# Replacements in a minibinder against an Amycolatopsis CBS domain-containing protein

The target was a CBS domain-containing protein from Amycolatopsis.

Target sequence: MRAREIMTIPTFALTPSATLEEAAEMMTGHGFTTMPVIDGDGRLLGLLSEADILRAPVPAGDPDTGVMLGGGPRTAGSVMREHGLAVPGDLDVREVASLMTDADVRSAPVVDGGHVVGMVTFQDVLRALTGSRRS

Starting binder sequence: SNYARLVKIVKFGEYEIIIFEPPKKFKGKIVYNVLYIKGNIIISYEIFSRRKLSVSELVEKAKEFLRENEGVQ

All structures and binding effects described here were computed, and none was measured.

## I41→K + F48→D

In the binder's fourth strand, I41 lay against target M26 and F48 against target R4. Replacing them with lysine and aspartate was predicted to yield a far looser binder, so the starting design remained the running best. The mutant could not be placed reliably on the target. Putting charges where nonpolar side chains had packed was plausibly costly, although the two effects were not separated.

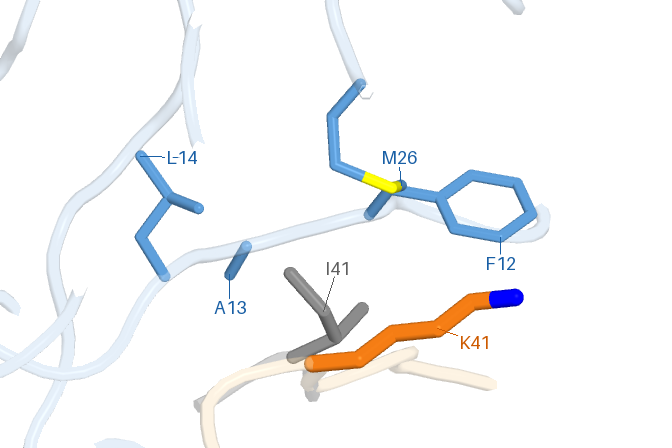
I41→K, overlaid on the earlier pose near target F12, A13, L14 and M26, with the old side chain gray, the new one orange and target residues blue. The close-ups each come from a single predicted structure, whose polar contacts are dashed; the text counts only contacts that most of the models share.

## I41→H

Histidine alone replaced binder I41, the neighbor of target M26. For this mutant, predicted association was strongly disfavored relative to the running best, and it was set aside. Again, no dependable binding arrangement emerged. A polar ring was probably a poor substitute for an aliphatic side chain beside methionine.

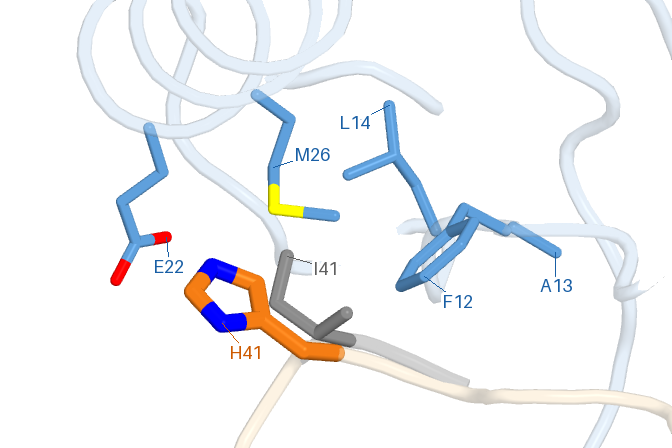
I41→H with target F12, A13, L14, E22 and M26.

## K27→A + V31→A

Binder loop residue K27 formed a salt bridge with target E5, while V31 in the third strand only grazed target R4. Computed affinity after both became alanine stood about level with that of the running best, which was retained. A27 scarcely reached E5, A31 had no lasting contact, and binder F26 lost target R2. The salt bridge appeared dispensable, perhaps because water competed for its charges.

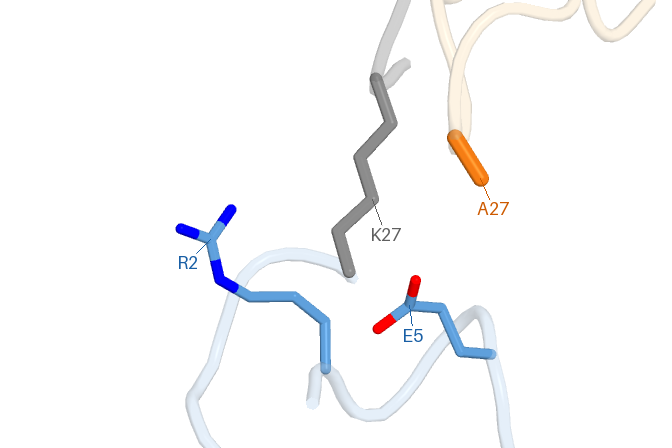
K27→A with target R2 and E5.

## S44→V

Binder S44, in the fourth strand, paired its backbone with target T11 and hydrogen-bonded to the backbone of target V116. Valine here was expected to strengthen binding, and the mutant became the running best. V44 kept the T11 pairing and traded the V116 bond for packing against target V117, which binder E46 no longer touched. A β-branched, nonpolar residue probably suited both the strand and its surroundings.

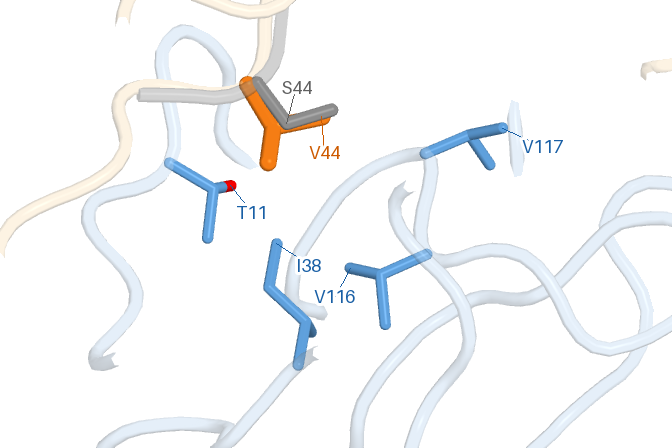
S44→V with target T11, I38, V116 and V117.

## Y45→D + E46→Q

Further along that strand, binder Y45 rested on target P10 and E46 formed a salt bridge with target R4. The Y45→D + E46→Q mutant gained predicted affinity and was carried forward. D45 still met P10, while Q46 exchanged the salt bridge for packing against target I9. Elsewhere, binder Y3 gained a hydrogen bond to target D112, and binder R5 a salt bridge to target D41. A broader adjustment of the fit may have helped, but neither replacement could be credited alone.

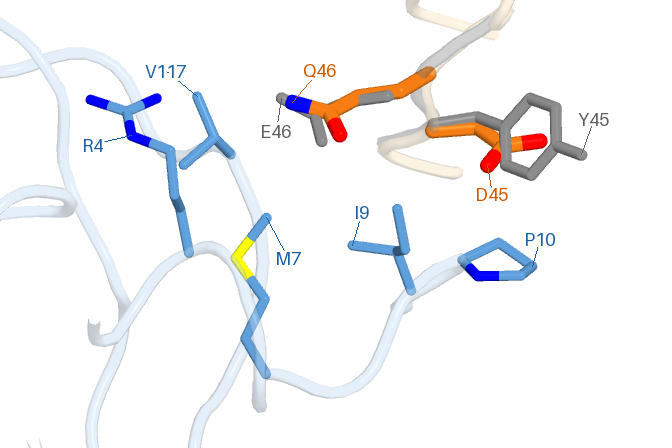
Y45→D + E46→Q with target R4, M7, I9, P10 and V117.

## I41→W + D45→I

Binder I41 and D45 touched target M26 and P10, respectively. The prediction was that, if tryptophan and isoleucine took their places, binding would be severely compromised, and the pair was dropped. Both new residues kept those partners. Other contacts appeared, but binder R5 and L35 lost target D41, and binder Y3 lost its hydrogen bond to target D112. Tryptophan may have been too bulky, though a cost from I45 could not be excluded.

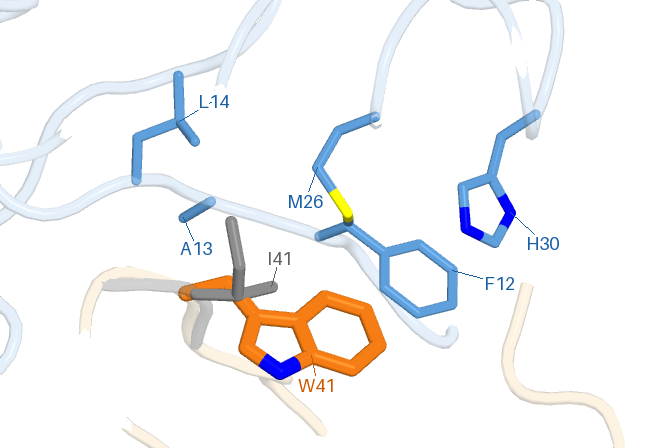
I41→W with target F12, A13, L14, M26 and H30.

## I43→V + F65→Y

Binder I43, in the fourth strand, contacted target F12, and F65, in the helix, contacted target P10. I43→V + F65→Y yielded a binder modelled as roughly equivalent to the running best, which stayed unchanged. Both contacts survived, and binder I42 added packing against target A13. These sites apparently accommodated conservative changes.

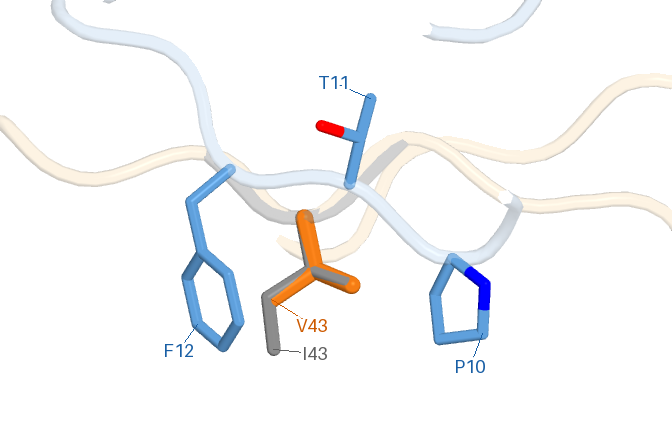
I43→V with target P10, T11 and F12.

## L35→T + I42→H

Binder L35, in the third strand, leaned on target D41, while binder I42 paired its backbone with target A13 and lay against target T15 and I38. With threonine and histidine there, predicted association was disfavored, and the running best was kept. H42 preserved the isoleucine's contacts, but T35 made no consistent contact, and binder Y3 and R5 lost interactions. Either the shorter reach at position 35 or a polar ring beside I38 could have been responsible.

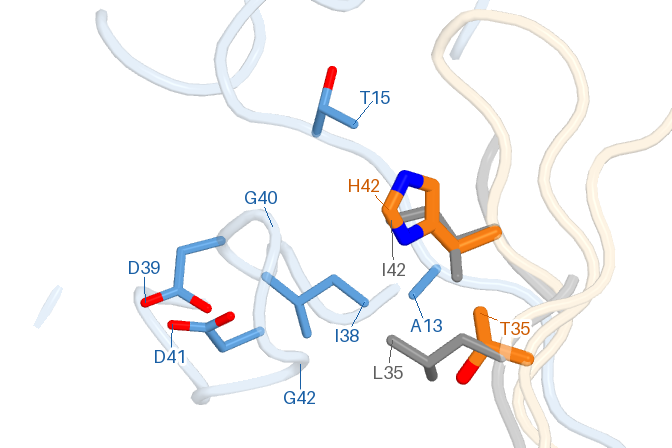
L35→T + I42→H with target A13, T15 and I38 through G42.

## N40→Y

Binder loop residue N40 hydrogen-bonded to target T15 and E22 and touched target S17 and A18. Predicted affinity after N40→Y stood about level with that of the running best, and the replacement was not adopted. Y40 kept the backbone pairing with T15 and settled against A18 and E22, while binder I41 gained target F12. The added packing may have offset the lost side-chain hydrogen bonds.

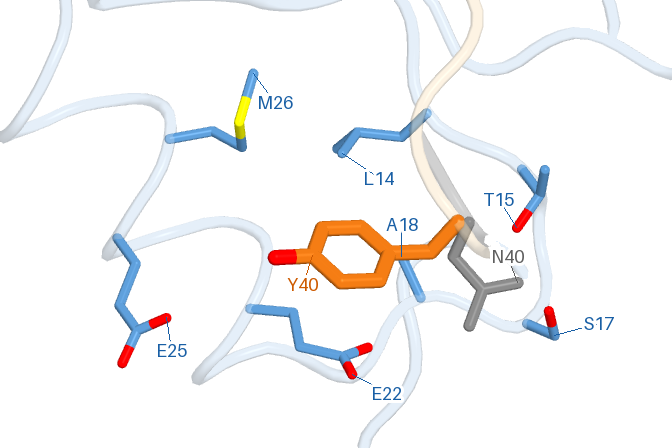
N40→Y with target residues including T15, S17, A18 and E22.

## Y3→I

Near the binder's N terminus, Y3 hydrogen-bonded to target D112 and lay against it and target H115. Isoleucine was expected to leave binding essentially unchanged, and the running best stood. I3 had no persistent partner, and the salt bridge from binder R5 to target D41 also disappeared, suggesting that these interactions contributed little overall.

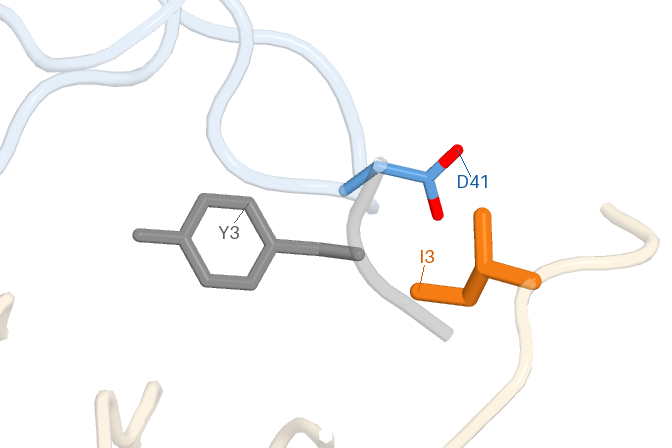
Y3→I with target D41, the earlier binder overlaid on the new pose.

## N40→Y + D45→P

Binder N40, bonded to target T15 and E22, again became tyrosine, and D45, beside target P10, became proline. The mutant lost much of its predicted affinity and was discarded. Y40 sat largely as before, also touching target L14, whereas P45 only brushed target I9 and P10. Since N40→Y alone had been neutral, proline was the likelier cause: its constrained backbone and missing amide hydrogen generally suit strands poorly.

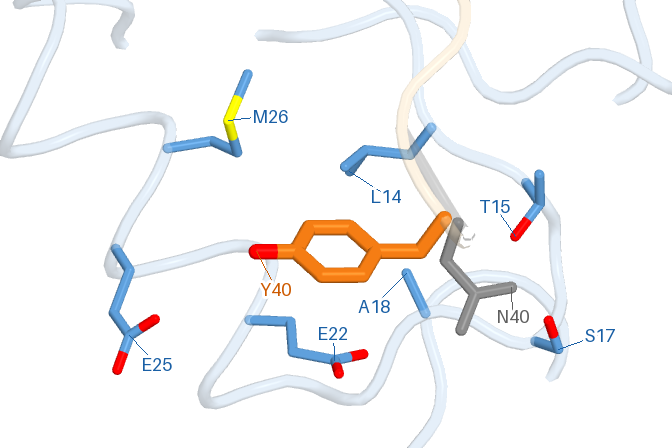
N40→Y with target residues including L14, T15, A18 and E22.

## K24→R

Binder loop residue K24 formed a salt bridge with target D112. If arginine replaced it, binding was predicted to be largely untouched, so lysine stayed. R24 kept the bridge and also met target R4, bringing two positive charges together. Repulsion may have cancelled any benefit of the extra contact.

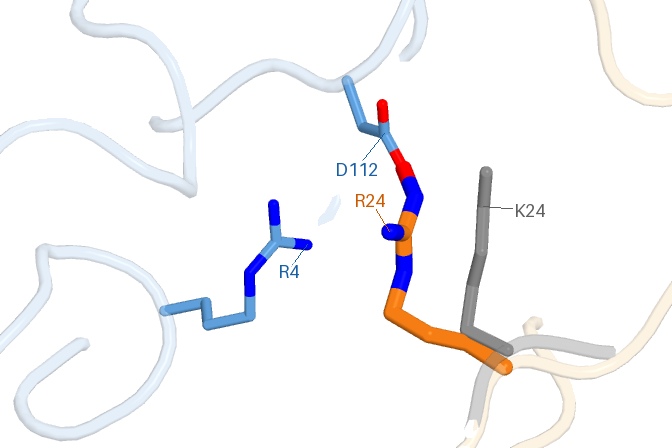
K24→R with target R4 and D112.

## I37→V + V44→A

Binder I37, in the third strand, skimmed target G40, while V44 paired with target T11 and packed against it and target V117. Shortening them to valine and alanine yielded a far looser binder in the prediction, and neither replacement was kept. Neither new residue held a contact, the binder shifted, and its L35 left target D41. Loss of the strand pairing at position 44 seemed the likelier explanation, although V44→A was not tested alone.

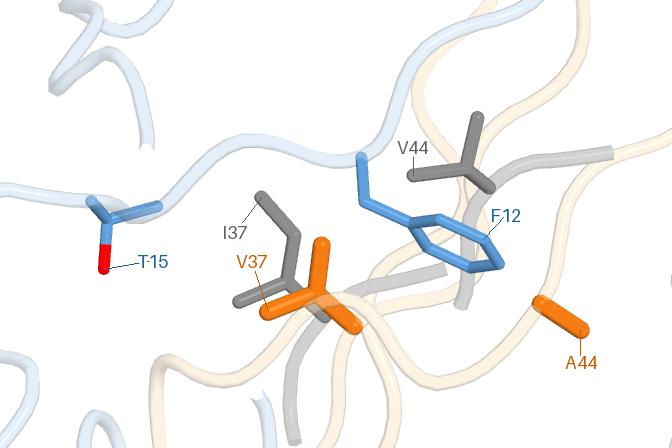
I37→V + V44→A with target F12 and T15, the earlier binder overlaid on the new pose.

## I18→R + P22→M

Binder I18, in the second strand, hardly reached target G40, and loop residue P22 had no regular partner. For the binder carrying I18→R + P22→M, predicted association was favored, making it the running best. R18 lay against G40 and hydrogen-bonded to its backbone, and M22 reached target D112. Binder Y3, A4 and K24 gained contacts with target G113, H115 and D90, respectively, while binder R5 lost target D41 and V44 lost target V117. The longer side chains probably extended the interface, though their separate shares remained unknown.

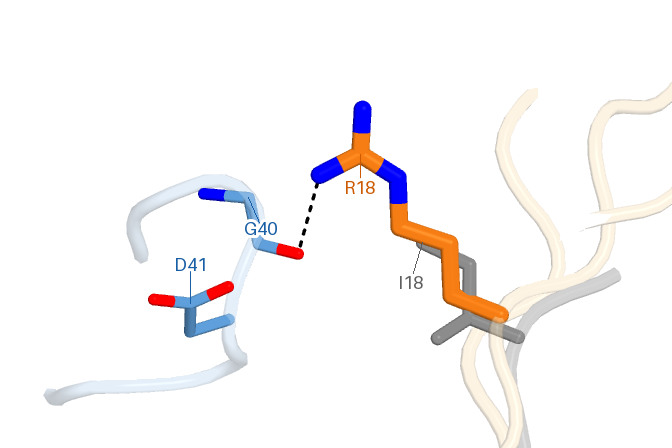
I18→R with target G40 and D41.

## K24→L + K27→M

Binder K24 now formed a salt bridge with target D90, and K27 rested against target E5. Computed affinity after K24→L + K27→M stood roughly level with that of the running best, which was retained. L24 only grazed target D112, and M27 had no sustained contact. Neither loop charge seemed essential.

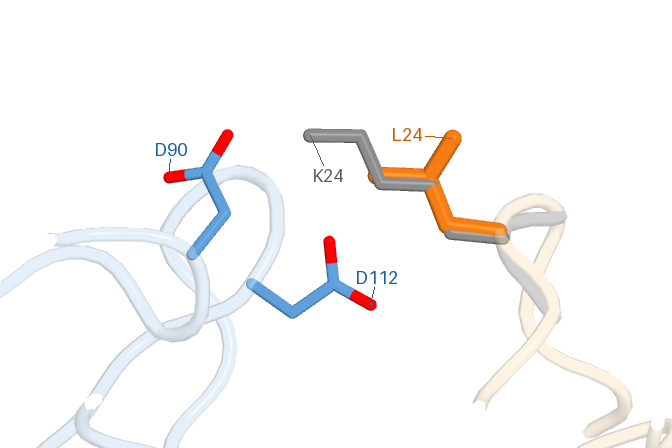
K24→L with target D90 and D112.

## S1→T + F26→R

The backbone of binder S1 hydrogen-bonded to target D41, and loop residue F26 lay across target R4 and E5. S1→T + F26→R was expected to leave binding about the same and was not carried forward. T1 lost the terminal contact. R26 packed against R4 and hydrogen-bonded to its backbone, a gain perhaps balanced by the nearness of like charges.

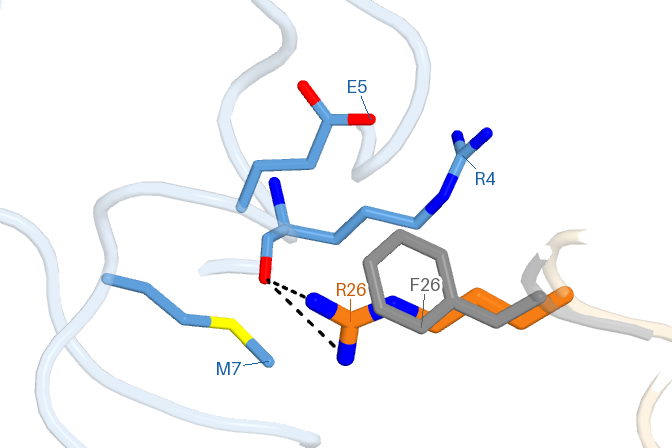
F26→R with target R4, E5 and M7.

## I18→R + P22→M + S44→V + Y45→D + E46→Q

The best design overall carried these five replacements, and its predicted binding ranked far above that of the starting design.

Final binder sequence: SNYARLVKIVKFGEYEIRIFEMPKKFKGKIVYNVLYIKGNIIIVDQIFSRRKLSVSELVEKAKEFLRENEGVQ

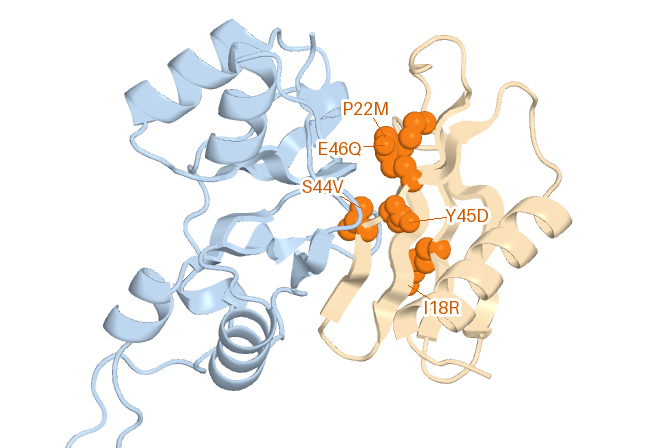
The whole final complex, with the target pale blue, the binder pale orange and side chains that differ from the start as orange spheres.

The predictions favored an interface built on the binder's fourth strand and the loop before it, with the backbones of positions 40, 42 and 44 paired to target T15, A13 and T11. The preferred side chains on this stretch of strand were branched and aliphatic: isoleucine at 41 against target M26, isoleucine at 42 against target I38, isoleucine or valine at 43 against target F12, and valine at 44. Binder position 40 accepted asparagine or tyrosine, and position 65 either phenylalanine or tyrosine beside target P10.

Around this core, binder D45 with Q46, and R18 with M22, were favored as pairs, while loop positions 1, 3, 24, 26 and 27 tolerated the replacements tried. The predictions argued against histidine at binder position 41 and, very likely, proline at 45. With less certainty, because each came with a second replacement, they also disfavored lysine or tryptophan at 41, alanine at 44, and polar residues at 35 and 42.